# Reading an interface: a minibinder on a NadR/Ttd14 AAA domain

An arginine lies in a loop of this target, offering a positive charge right where a binder's helix passes, with aromatic side chains close by. The target is a NadR/Ttd14 AAA domain-containing protein from Pseudobdellovibrionaceae, possibly just one domain of it, and the binder is a 63-residue, three-helix miniprotein. Every complex here is a model, and every binding outcome is a prediction drawn from it.

Target sequence: MSSVKRIVLTGAPSSGKSSVMAEIQKRQWPHVALVPESAVVLLSGGFPAPQHHDIEQIRSFQNVILTLQSHLEQVIARQNPAAKYLVLDRARLDGAGFWSLGVQDYLQQFQVSKSDEYSRYDQIIFLGLPTDEFFEGVNERRFHNFEQSQQSEKQLLEVWSGHPNFHFVPAERDFNVKVENVLSLIQQSMLSS

Starting binder: MTLYRDEILDFAEDAFADQAVKRGIDFDEDLLEDFLEEVLEEFENDEDVSFSAIYRRFLKYIR

The arginine is the target's R90, which forms a salt bridge with the binder's D10. That aspartate belongs to the first helix, which makes most of the contacts, while the second helix reaches the target's R142. Each step makes one or more substitutions in the parent, meaning the best design so far, and is judged against it.

## The binder's N-terminal end

What consequence does L3→K have for binding? It is predicted to become weaker, so the parent stays. The binder's L3, early in the first helix, rests against the target's I58, W99 and S100, whereas the lysine variant finds no reliable placement. A charged tip probably suits this largely nonpolar patch poorly.

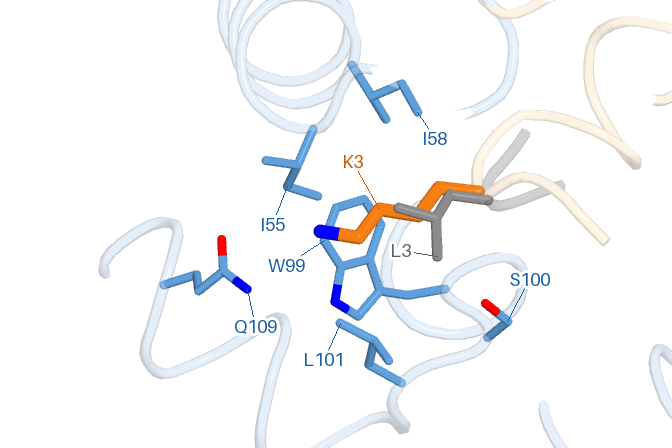
L3→K laid onto the parent's pose near the target's I58, W99 and S100, with the old side chain gray, the new one orange and target residues blue. Only one of the repeated predictions is pictured each time, with dashes for its possible hydrogen bonds; the text counts only contacts that most of the models share.

What happens if we go with T2→E? Nothing much: modelled binding is roughly unchanged, and we keep threonine. In the binder's opening loop, T2 only grazes the target's H52 and S100. Glutamate settles against H52, and the binder's D34 gains a salt bridge to the target's R142, yet these additions bring no clear benefit.

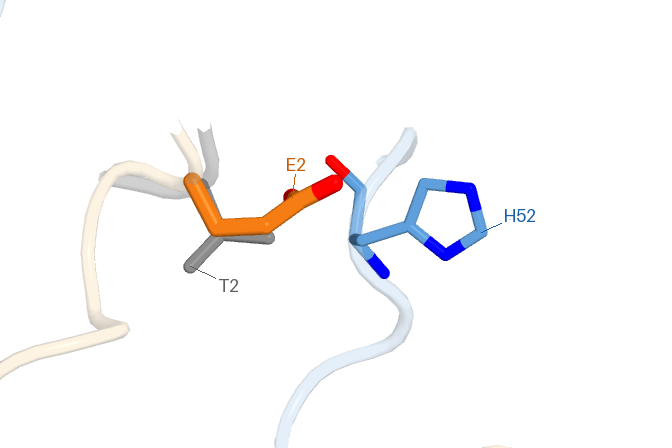
T2→E beside the target's H52.

Does Y4→I weaken the interaction? No, it is predicted to tighten, and this variant becomes the parent. In the first helix, tyrosine lies against the target's P50 and I58 and hydrogen-bonds to the P50 backbone. Isoleucine gives up that bond and contacts P50 and F61, suggesting that a compact nonpolar fit matters more here. Contacts also appear with the target's N145 and R142, though the binder's F11 loses the target's V40.

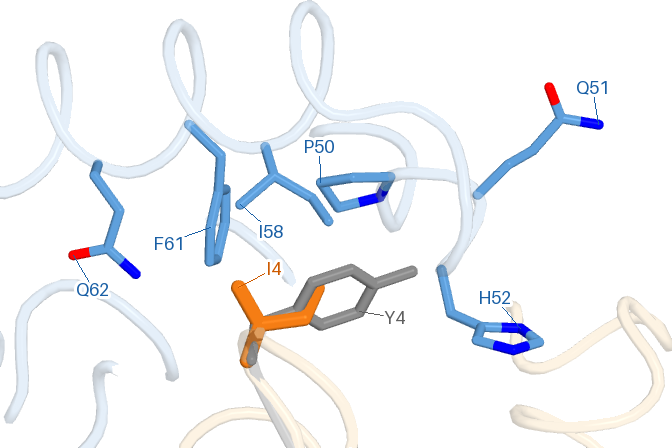
Y4→I among the target's P50, H52, I58 and F61.

## The first helix and its neighbours

Does F11→H + F51→I reduce affinity? Yes, predicted affinity falls, and both are dropped. In the parent, F11 in the first helix lies on the target's L43 and S44, and F51 in the third helix also meets S44. The variant has no dependable docking position. A more polar ring beside L43 could be responsible, but the two substitutions cannot be separated.

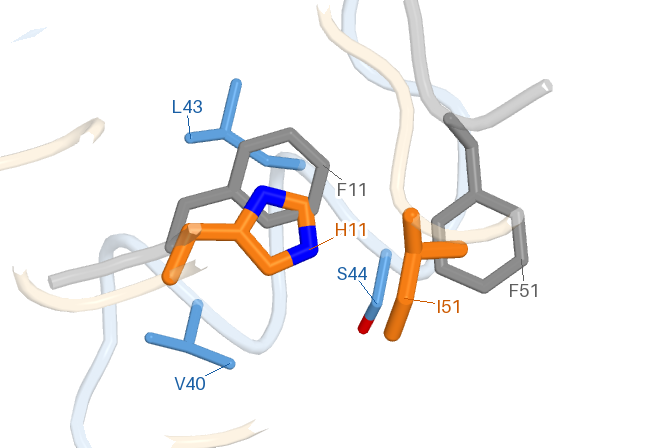
F11→H + F51→I near the target's V40, L43 and S44.

How does L9→K + D46→N affect binding? The model has it weakening, so neither is kept. The binder's L9, in the first helix, touches the target's P13, while D46, in the loop after the second helix, hydrogen-bonds to the target's H52. With both replaced, the binder's placement is uncertain. Either a charge beside proline or a neutralized partner for histidine might be the cause.

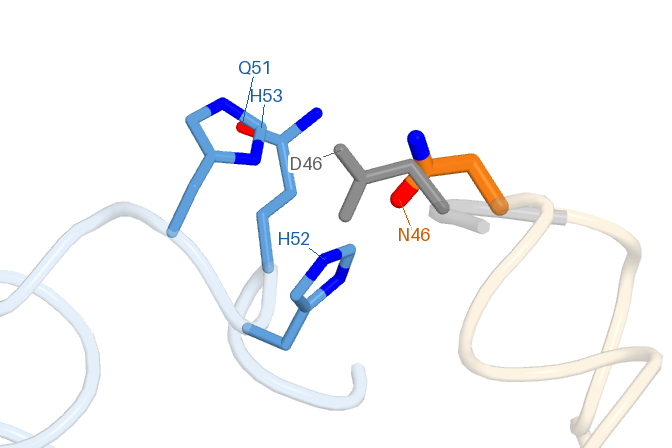
D46→N beside the target's Q51, H52 and H53.

What if we go with D6→L + E7→Q? Computed binding improves, and both enter the parent. In the first helix, D6 touches the target's P13 and F98 and hydrogen-bonds to S152. Leucine loses that bond, retains both neighbours and adds packing against R90. Glutamine at position 7 keeps glutamate's contacts with the target's A39 and F61 and its hydrogen bond to Q62, but leaves F98. The binder's L3 also trades the target's I58 and S100 for Q62 and G95.

Burying a carboxylate among nonpolar groups costs it its surrounding water, so removing these charges plausibly helps. The credit belongs to the pair.

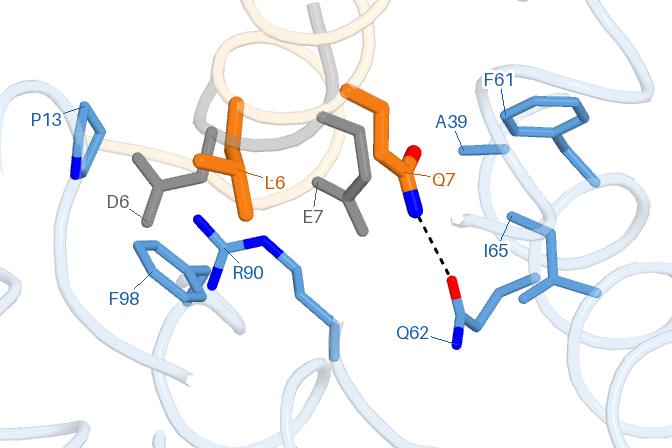
D6→L + E7→Q among the target's P13, F61, Q62, R90 and F98.

Does A15→F + F51→L loosen the complex? No, the predicted interaction is essentially unaffected, and the parent stands. Position 15, in the first helix, makes no lasting target contact with either side chain. The binder's F51 merely brushes the target's L43 and S44, and leucine loses even that. Small gains and losses elsewhere may cancel.

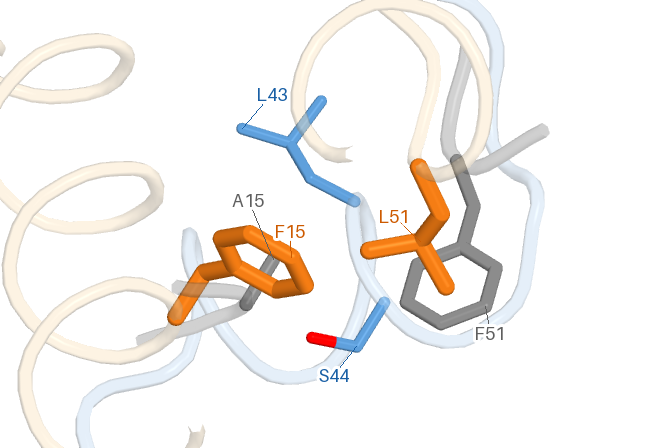
A15→F + F51→L, with the target's L43 and S44.

## The second helix and the loop beyond it

Does E44→H lower affinity? Yes, predicted affinity drops sharply, and glutamate stays. Late in the second helix, the binder's E44 only skims the target's H52, yet the histidine variant cannot be placed with confidence. So light a contact does not explain the loss, although the negative charge may matter near H52 or within the binder itself.

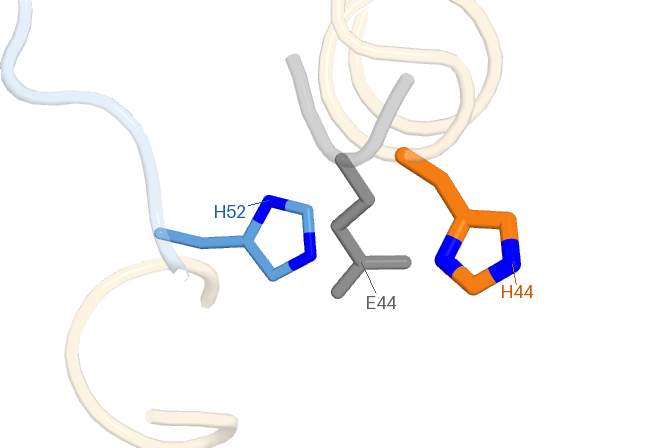
E44→H beside the target's H52.

What consequence does E33→M + F51→L have? Binding is predicted to strengthen, and this becomes the parent. Methionine, in the second helix, packs against the target's R142 as glutamate does, and its flexible nonpolar chain may suit the arginine's hydrocarbon stem. The binder's L51 now rests on the target's S44. The neutral result of F51→L alongside A15→F hints that methionine contributes, but neither is tested alone.

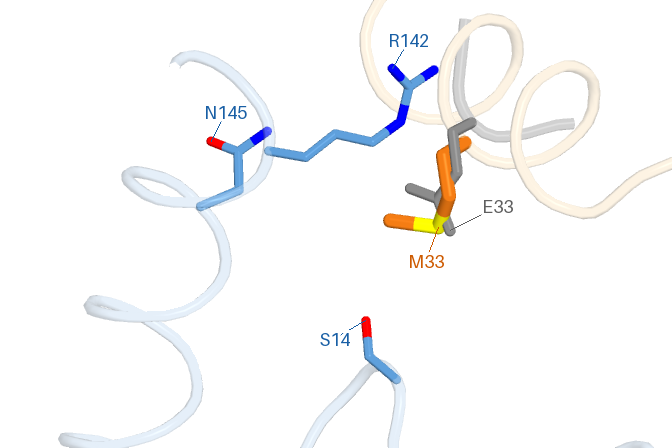
E33→M near the target's S14, R142 and N145.

What happens with D48→Q? Modelled binding gets much weaker, so it is set aside. In the loop before the binder's third helix, neither side chain holds a contact with the target, and the interface offers no explanation. Aspartate often stabilizes turns and helix starts, so an effect on the binder's own shape is possible.

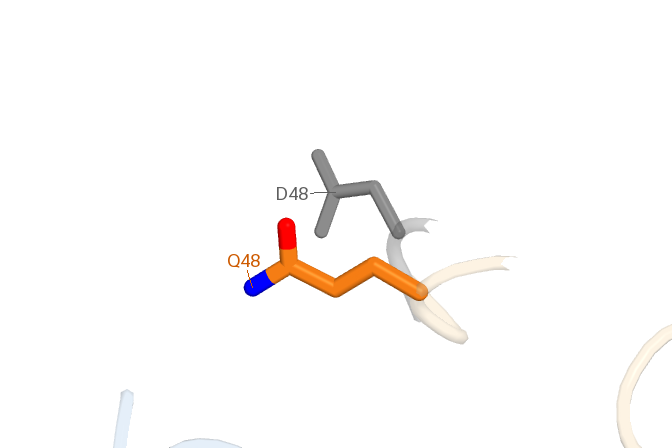
D48→Q, with no target residue close enough to draw.

## Across the first and second helices

Does I8→L weaken the interaction? Yes, greatly, according to the prediction, and isoleucine remains. Both side chains, in the first helix, only graze the target's L43 and A49, but the binder shifts with leucine. Its F43 leaves the target's H52, and its E13 hydrogen-bonds to the backbone of the target's S18 instead of the side chain. Moving a branch along the side chain may alter how the helix seats.

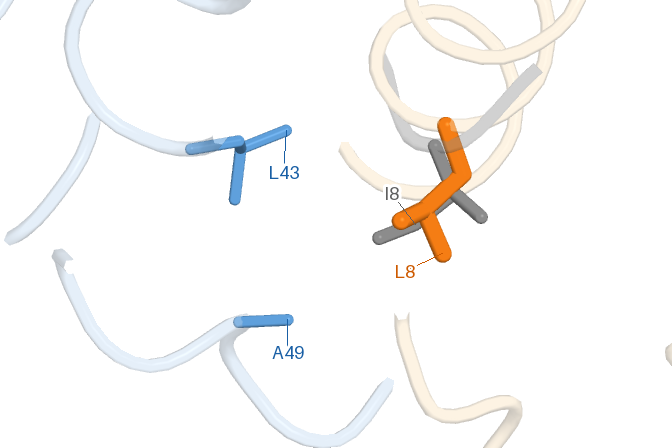
I8→L beside the target's L43 and A49.

Does E44→H + D48→Q reduce affinity? Yes, computed affinity falls steeply, and the parent is retained. The binder's E44 now makes a backbone hydrogen bond to the target's H52, while D48 has no stable target contact. The variant lacks a trustworthy placement, in line with the predicted cost of each substitution alone.

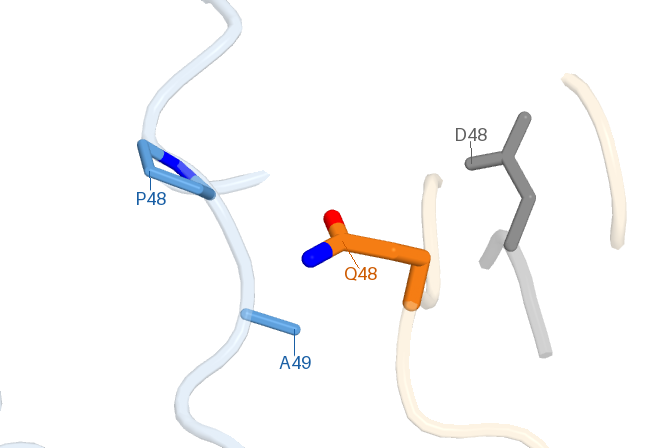
D48→Q near the target's P48 and A49.

What does A17→V + E44→H do to binding? It is expected to become far weaker, so neither carries forward. Valine, in the first helix, reaches the target's S18, with which alanine has no lasting contact. Histidine loses the backbone bond to the target's H52, the binder shifts, and its D14 comes near the like-charged D89 of the target. Since E44→H fares badly alone, valine's own effect remains unknown.

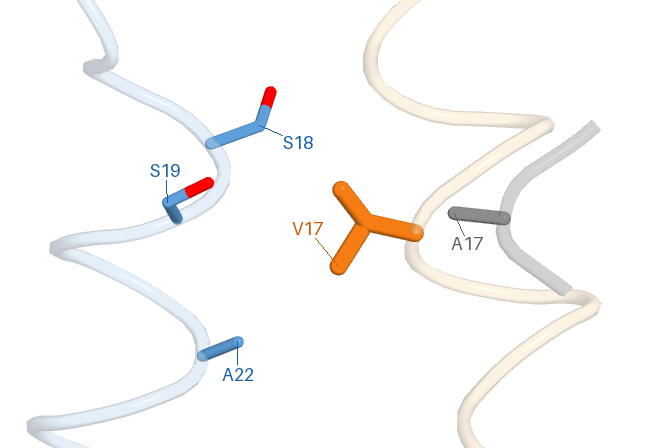
A17→V beside the target's S18, S19 and A22.

What if we go with F11→A? Predicted binding gets weaker, and we keep phenylalanine. Its ring covers the target's L43 and S44, whereas alanine meets A39 and V40 as the binder shifts. The binder's M1 also loses the target's P13 and F98. Together with the earlier histidine variant, this suggests that position 11 benefits from both bulk and nonpolar character.

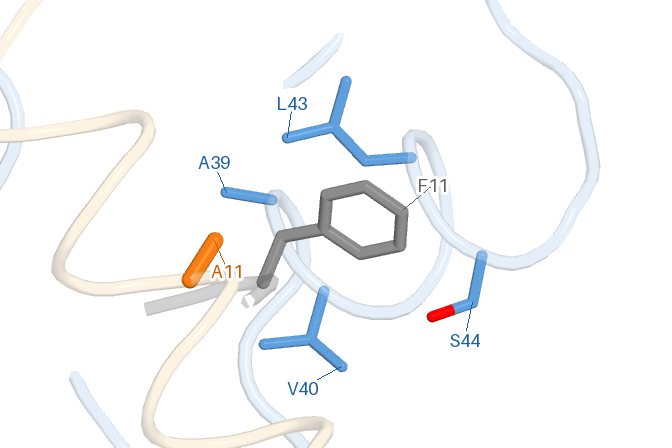
F11→A among the target's A39, V40, L43 and S44.

Does L6→R + E13→K loosen the interaction? Yes, the modelled interaction is far weaker, and the parent holds. The binder adopts a different pose. Arginine abandons leucine's place against the target's P13, R90 and F98 to hydrogen-bond with S152 and Q155. Lysine trades glutamate's bond to the target's S18 for bonds to N145 and S149. Repulsion from R90 could displace the new arginine, though either substitution may drive the move.

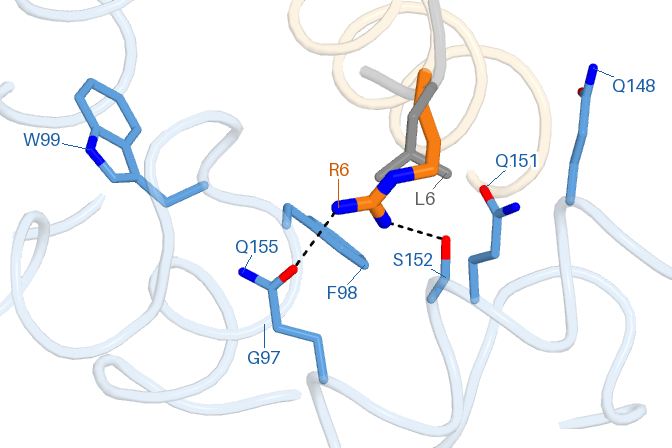
L6→R, with the old binder laid onto the new pose, near the target's F98, S152 and Q155.

## What the target asks of a binder

The best design combines Y4→I + D6→L + E7→Q + E33→M + F51→L. It is predicted to bind far better than the start, with a confidently modelled interface.

Final binder: MTLIRLQILDFAEDAFADQAVKRGIDFDEDLLMDFLEEVLEEFENDEDVSLSAIYRRFLKYIR

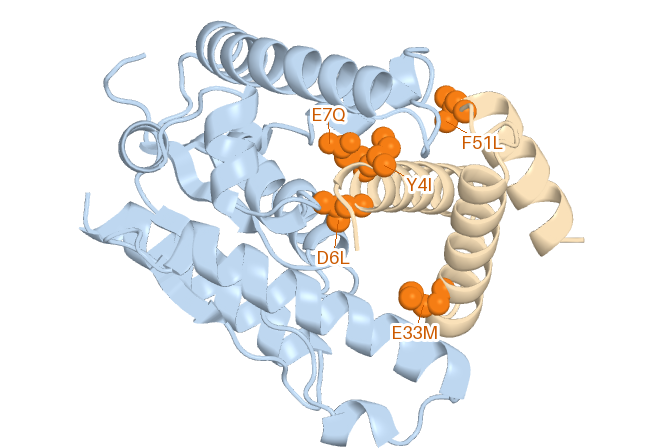
The final complex, with the target pale blue, the binder pale orange and side chains that differ from the start as orange spheres.

The predictions favor a first helix with a largely nonpolar face: L3 against the target's F98 and W99, I4 against P50, I58 and F61, L6 against P13, R90 and F98, and F11 over L43 and S44. Polar groups sit where they have partners, with the binder's Q7 bonding to the target's Q62, D10 to R90 and E13 to S18, although D10 itself is never varied.

Farther along, the favored design sets M33 against the target's R142, L51 against S44, and F43, E44 and D46 around H52. The models argue against lysine at binder position 3, the positive pair at 6 and 13, and a small side chain at 11. They also favor keeping the binder's I8, E44 and D48, where even substitutions with little direct target contact carry a large predicted cost.